A tryptophan on a short strand is the landmark of this site, which also takes in nearby helices and loops. The target is an HTH arsR-type domain-containing protein from unclassified Elusimicrobiota, possibly just one domain of it, and the binder is a nanobody. Nothing here has been assayed: every structure and every effect on binding is a model's prediction.

Target: MSDQRVNQMFRAFADETRLRILHLLTRGELCVCDIMRVIQASQPKVSRHLSYLKRAGLVTDRRDGRWRHYSLAQPKSDFQKRLIDCVGGCLDEAPTLKRDADKLVSINKVRCR

Starting nanobody: QVQLVESGGGLVQAGGSLRLSCAASGSLSGLYYMGWYRQAPGKQRELVAVIYAGGFSYYADSVEGRSTISSDNAKNTVYLQLSSLKPEDTAVYYCNAKLREKGKPPSFTNYWGQGTQVTVSS

A model of the two together, with the target as the first chain:
Amino acid sequence: MSDQRVNQMFRAFADETRLRILHLLTRGELCVCDIMRVIQASQPKVSRHLSYLKRAGLVTDRRDGRWRHYSLAQPKSDFQKRLIDCVGGCLDEAPTLKRDADKLVSINKVRCR
Amino acid sequence: QVQLVESGGGLVQAGGSLRLSCAASGSLSGLYYMGWYRQAPGKQRELVAVIYAGGFSYYADSVEGRSTISSDNAKNTVYLQLSSLKPEDTAVYYCNAKLREKGKPPSFTNYWGQGTQVTVSS
């Protein structure tokens, strides 16, 4: 893995909103509206951060009709895999991430417009 | 469609342990998580624990530290180990599978087992 890719990856993690999005996506694929609902952020803000994460190679998307779904990209290195695993499992003490996990487990319907 | 079959319930003394099992069959395409909810008489069904398809777990506060959820993907089976059981853990425990369904709008669908009774005597 190049030094440029390592640095890009750390920059992607160094934002509260992107960290919250990555944490949610460790639990599985979500629609943009699910992400918006859990983190309580506007669609433009969520979409901007998802675009950043996609350019960094951390997430992928697929289109299903007019809805866009995001999931974690397959790790291209052991380094990427370990960082993502840590986001998913090492941050249990963070109050904001605990609240996100509580909201995520309860989601049943998409309310996208 | 998904069928869920629970086992492992029964009568146990306070302080004891039980292991619940849930075997899933049918189409698990789109599986988001599996886990357990419980319902005591006169109460609403409440979450106990889930394990996401990626392996991460979530526990309700009432069982945090006293329960472990795990999966055997080869058998499509999820286990809930409960320890330090209290009379207030007495309930019917329902296996649950939540699947992401494609459609308009996209949604989750929950499947439920028949339930297994857990009774904790003092």

Numbering runs sequentially along each chain, without an antibody scheme. Every mutation is in the nanobody and is judged against the template, the best design so far.

Problem: What happens when Tyr52 in CDR2 becomes Phe?

Solution: Predicted affinity is about the same. Either ring rests against the target's Arg27 and Leu104, so the hydroxyl seems dispensable. The template stays.

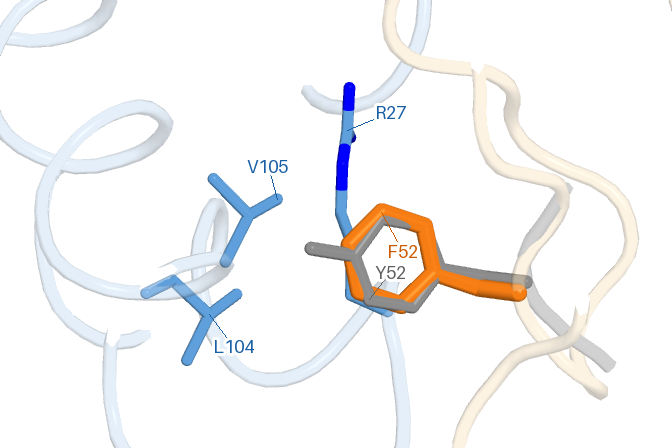
Tyr52 to Phe near target Arg27, Leu104 and Val105, with the old side chain gray, the new one orange and target residues blue. Only one of the repeated predictions is pictured each time, with dashes for its possible hydrogen bonds; the description keeps to bonds found in a majority of the models.

Problem: How does Phe108 to Glu, in CDR3, fare?

Solution: Predicted binding is far weaker, and the model cannot place the mutant reliably. Phe108 lies against the target's Ile107, a greasy neighbor that probably suits a carboxylate poorly.

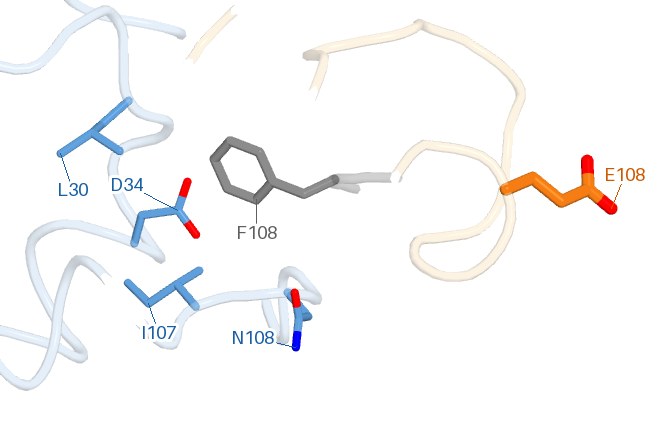
Phe108 to Glu, overlaid on the template's pose, near target Leu30, Asp34 and Ile107.

Problem: What about Phe56 to Tyr in CDR2?

Solution: Predicted binding hardly changes, so the template stays. The ring still covers the target's Thr26, Arg27 and Gly88, though no longer Gly89. Elsewhere, the binder's Arg100 trades its salt bridge to target Asp34 for contact with target Glu29.

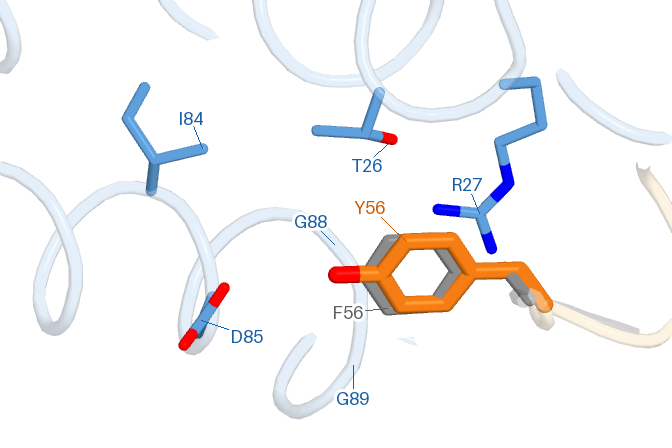
Phe56 to Tyr near target Thr26, Arg27, Gly88 and Gly89.

Problem: What do Lys104 to Tyr and Ser107 to Pro do together in CDR3?

Solution: They are predicted to destabilize the complex severely, leaving no trustworthy pose. Lys104 has no steady partner and Ser107 only grazes the target's Val110, so lost contacts explain little. The loop's shape may suffer, but neither mutation can be singled out.

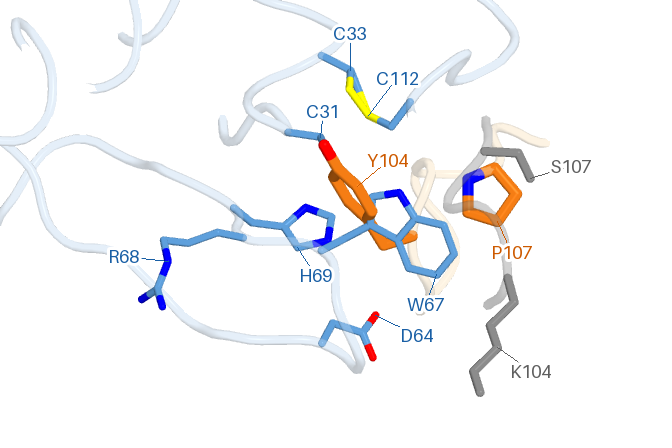
Lys104 to Tyr and Ser107 to Pro, overlaid on the template's pose, near target Asp64, Trp67 and His69.

Problem: How does His compare with Tyr52?

Solution: Predicted affinity is far lower, and the binding geometry becomes uncertain. Since Phe is tolerated, the surface of the target's Arg27 and Leu104 probably prefers a larger, less polar ring than imidazole.

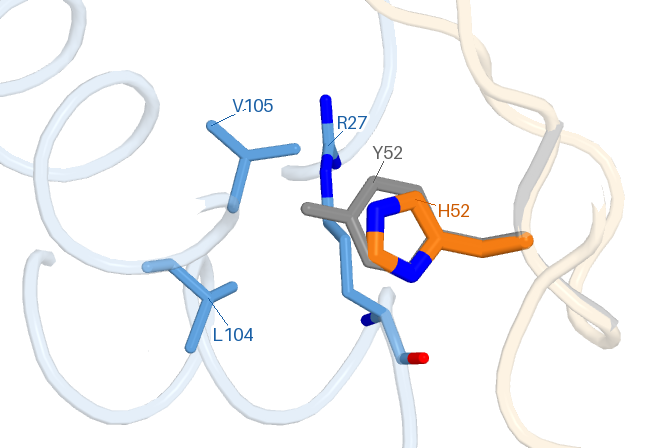
Tyr52 to His, overlaid on the template's pose, near target Arg27 and Leu104.

Problem: What follows from Tyr58 to Met in CDR2?

Solution: The mutant is predicted to bind more weakly. Met still reaches the target's helical Ala101, Asp102 and Val105, but the hydrogen bond to Asp102 is gone, as is the contact between binder Val50 and target Val105. Tyr likely suits this spot by offering both a flat face and a donor.

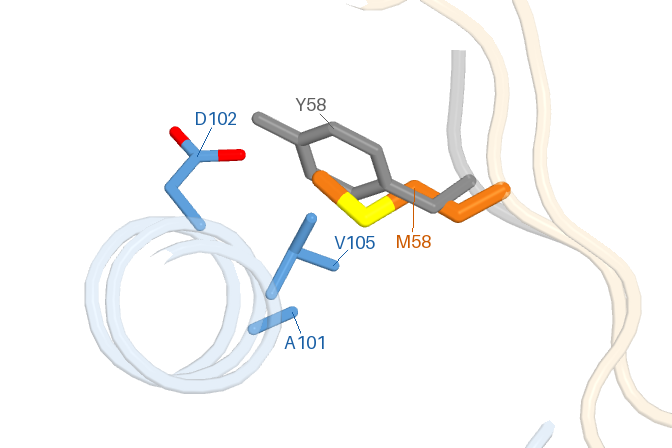
Tyr58 to Met near target Ala101, Asp102 and Val105.

Problem: What if Tyr33 to Phe, in CDR1, is paired with Phe108 to Leu?

Solution: The pair is predicted to impair binding. Phe33 still touches the target's Val105 but cannot hydrogen-bond to its backbone, while Leu108 only brushes target Ile107, Asn108 and Lys109. Either loss could matter, and a new salt bridge from binder Glu64 to target Lys98 does not compensate.

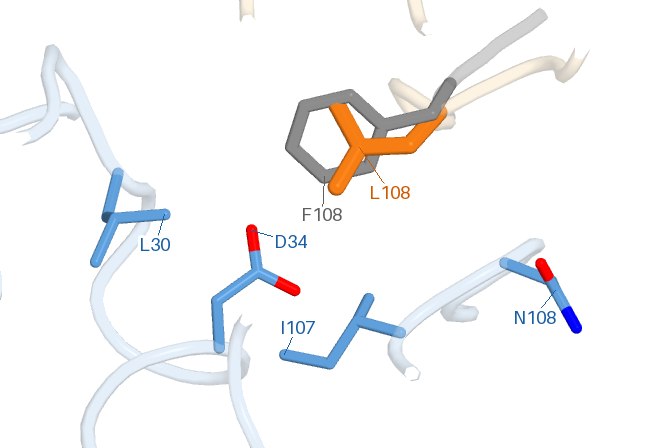
Phe108 to Leu near target Ile107 and Asn108.

Problem: What is the effect of Lys98 to His in the nanobody's CDR3?

Solution: Predicted binding is much weaker, with no dependable placement. Lys98 hydrogen-bonds to the target's Asn108 and to the backbone of its Val105 and Ile107. The shorter, mostly neutral His probably cannot stand in for that flexible amine.

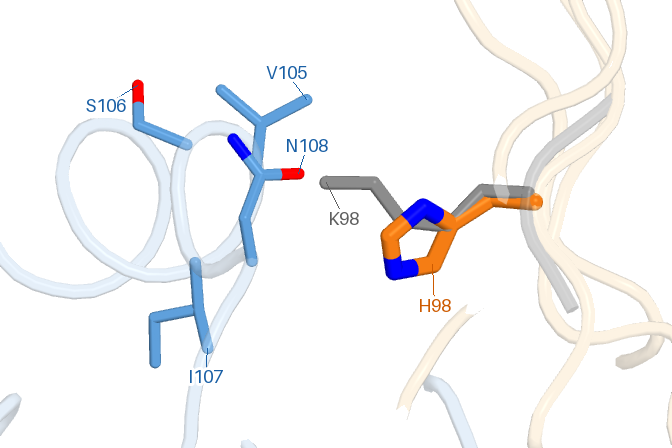
Lys98 to His, overlaid on the template's pose, near target Val105, Ile107 and Asn108.

Problem: How do Phe56 to Tyr and Lys104 to Gly behave in combination?

Solution: Predicted affinity is higher, and this mutant becomes the template. Tyr56 keeps the old ring's contacts, and Gly104 lightly touches the target's Asp64 and Trp67. The backbone of binder Gly103 now hydrogen-bonds to that Asp64, and binder Pro106 gains target Cys31 and Cys112. Tyr56 alone makes little difference, so glycine may let CDR3 settle closer, though the gain could require both mutations.

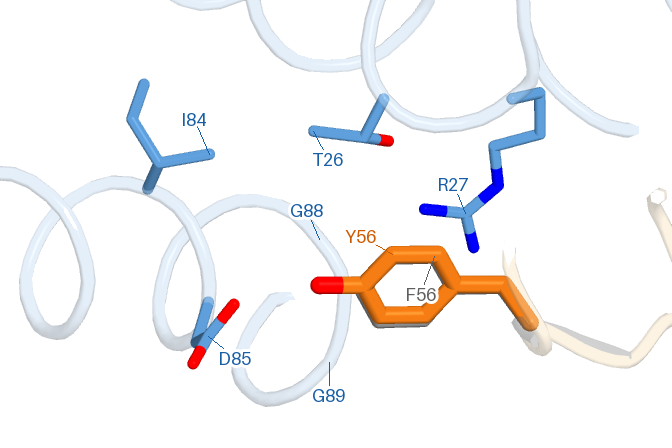
Phe56 to Tyr near target Thr26, Arg27, Gly88 and Gly89.

Problem: Where does Arg100 to Gln, in CDR3, lead?

Solution: It is predicted to impair binding badly, and no reliable complex emerges. Arg100 forms a salt bridge with the target's Asp34, and Gln presumably lacks both the charge and the reach to replace it.

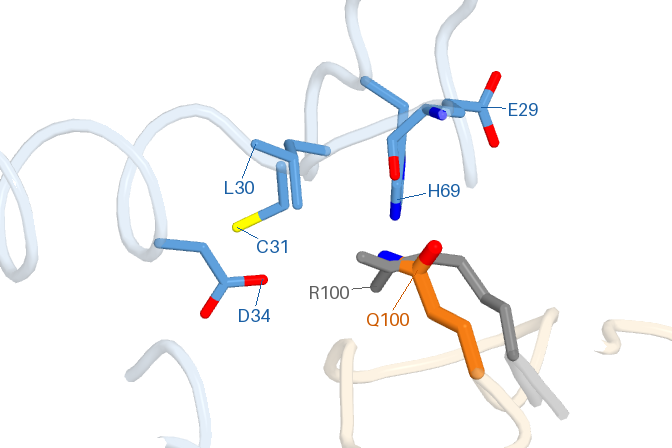
Arg100 to Gln near target Glu29, Asp34 and His69.

Problem: What does Tyr32 to Leu do in CDR1?

Solution: The mutant is predicted to bind more tightly and takes over as the template. Tyr32 leans on the target's Gly28 and Leu30, whereas Leu only skims the Arg27 to Leu30 stretch and Ile107.

The smaller side chain may let its neighbors seat better. Binder Tyr52 and Gly54 gain hydrogen bonds to the backbone of target Val105 and Arg27, respectively, and binder Phe108 meets target Asp34. In exchange, binder Lys98 loses its bond to target Val105, and binder Asp61 its salt bridge to target Lys98.

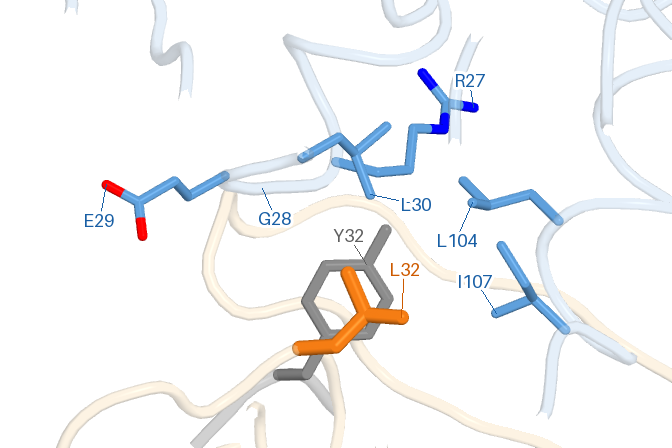
Tyr32 to Leu near target Arg27, Gly28, Leu30 and Ile107.

Problem: How does Pro106 to Met play out in CDR3?

Solution: Predicted affinity is lower. Pro nestles among the target's Cys31, Trp67, His69 and Cys112, while Met keeps only Trp67 and Cys112. The compact ring probably fits better and may also steady the loop.

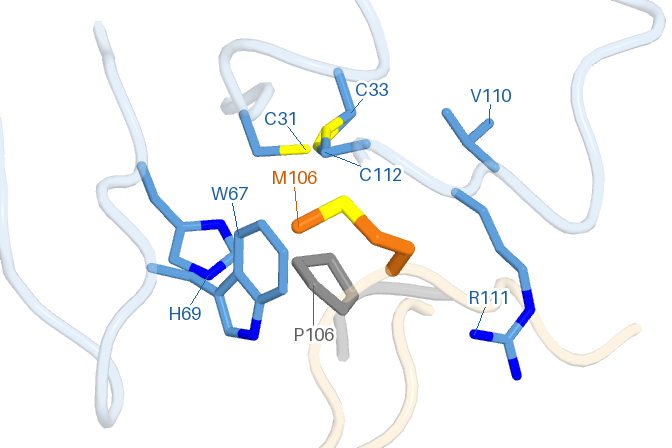
Pro106 to Met near target Cys31, Trp67, His69 and Cys112.

Problem: What comes of Tyr56 to Phe with Gly103 to Leu?

Solution: Predicted binding is far weaker, and the model finds no convincing arrangement. Phe56 serves in the starting design, so suspicion falls on Leu103, although it is not tested alone. A side chain there might distort the backbone that hydrogen-bonds to the target's Asp64.

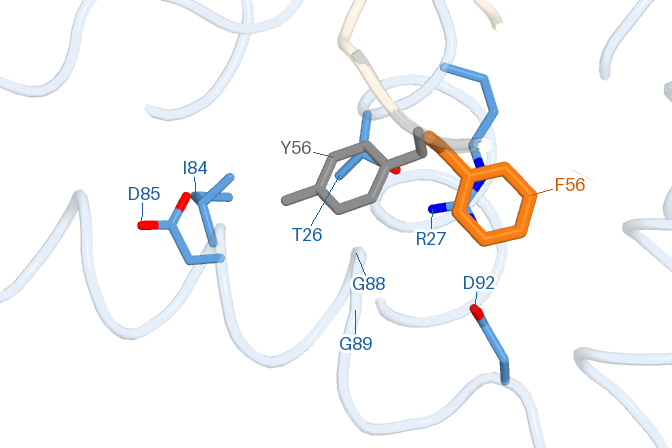
Tyr56 to Phe, overlaid on the template's pose, near target Thr26, Arg27 and Gly88.

Problem: What does Tyr33 to Phe do by itself?

Solution: Predicted affinity is essentially unchanged, and the template stays. The ring remains against the target's Val105 without the backbone hydrogen bond. This suggests that Leu108 drives the loss in the earlier pair, though the template has since changed.

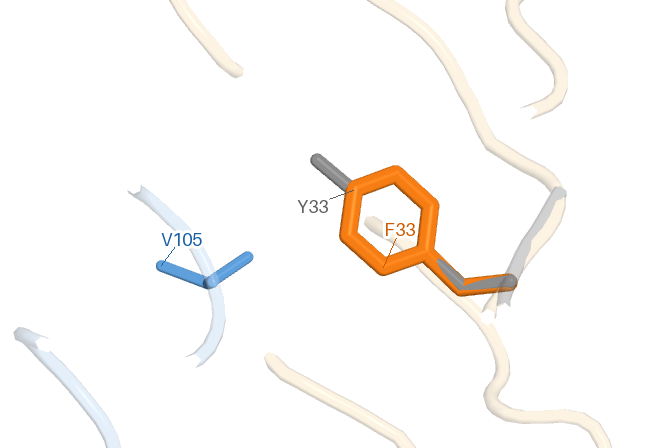
Tyr33 to Phe beside target Val105.

Problem: And Phe108 to Val?

Solution: This mutation is predicted to destabilize the complex. Val keeps the target's Ile107 but no longer reaches its Asp34. Alongside the Glu and Leu mutants, that points to a need for a large hydrophobic ring.

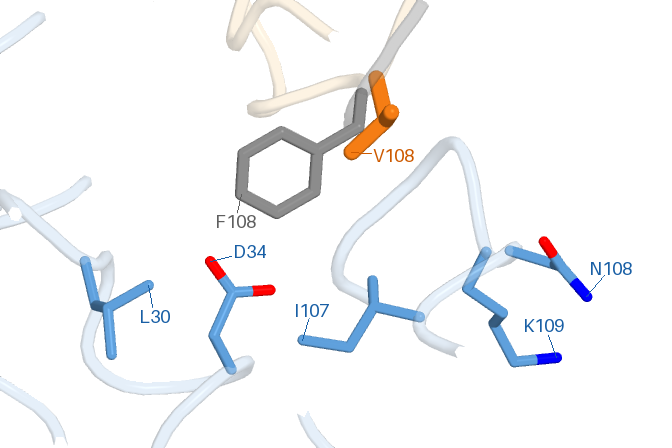
Phe108 to Val near target Asp34 and Ile107.

Problem: What happens with Tyr56 to Ala plus Gly104 to Lys?

Solution: The mutant is predicted to bind more weakly. Ala56 retains the target's Arg27 but gives up Thr26, Gly88 and Gly89, while Lys104 lies against target Trp67. Losing the ring and losing glycine's flexibility are both plausible causes, and this pair cannot separate them.

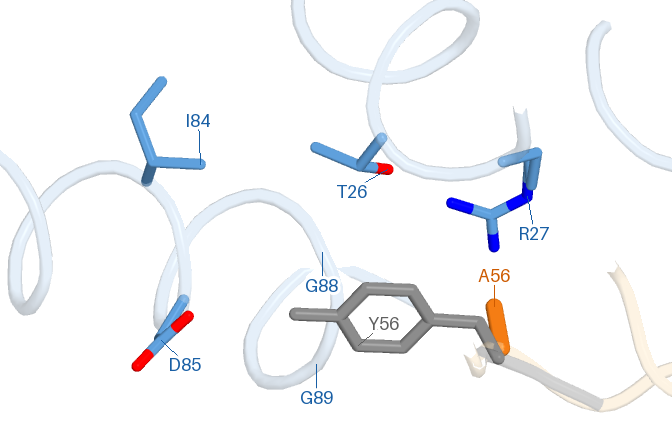
Tyr56 to Ala near target Thr26, Arg27, Gly88 and Gly89.

Problem: How does Tyr52 to Phe fare on the present template?

Solution: Predicted binding is about level, so Tyr stays. Phe keeps the target's Arg27 and Leu104 and swaps the hydrogen bond to Val105 for simple packing, while binder Asp61 regains target Lys98. Again the ring seems to matter more than the hydroxyl.

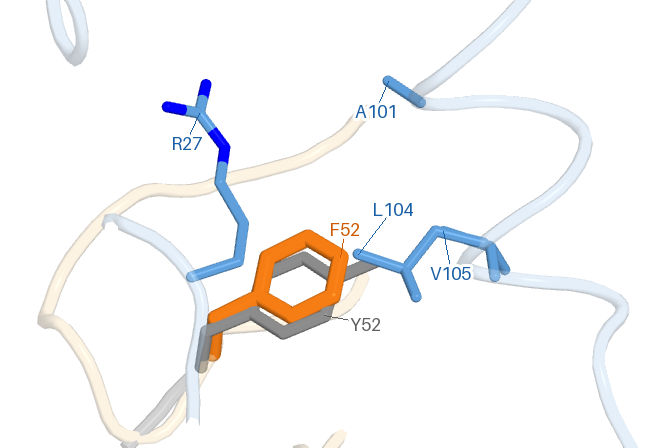
Tyr52 to Phe near target Arg27, Leu104 and Val105.

The best design carries Tyr32 to Leu, Phe56 to Tyr and Lys104 to Gly. It is predicted to bind far more tightly than the starting nanobody, and its interface is modelled with confidence.

Final nanobody: QVQLVESGGGLVQAGGSLRLSCAASGSLSGLLYMGWYRQAPGKQRELVAVIYAGGYSYYADSVEGRSTISSDNAKNTVYLQLSSLKPEDTAVYYCNAKLREKGGPPSFTNYWGQGTQVTVSS

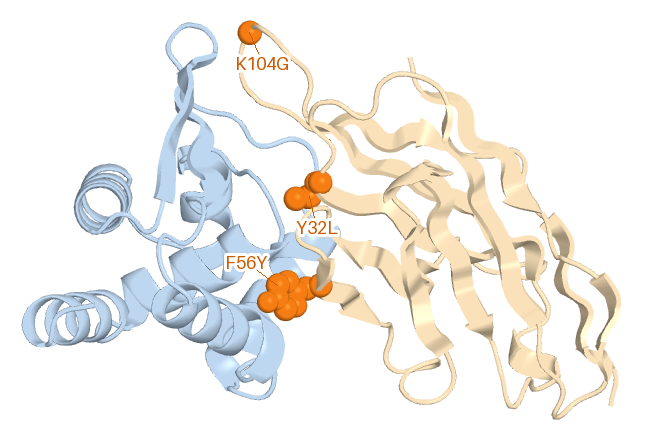
The final complex, with the target pale blue, the binder pale orange and the side chains that differ from the start as orange spheres.

The predictions favor aromatic rings across the target's helices. Tyr or Phe serves at binder positions 33 (against target Val105), 52 (against Arg27 and Leu104) and 56 (over Thr26, Arg27, Gly88 and Gly89), while position 58 prefers Tyr, which bonds to target Asp102. At binder position 32, Leu is favored over Tyr.

In CDR3, they favor long, positively charged side chains: Lys98 for the backbone of target Ile107, and Arg100 for target Asp34. They also favor Phe108 against target Ile107, Pro106 beside target Trp67 and His69, and probably glycines at 103 and 104 near target Asp64. The changes to avoid are His at 52 or 98, Met at 58 or 106, a neutral Gln at 100, anything small or acidic at 108 and, less certainly, bulk at the tip of CDR3.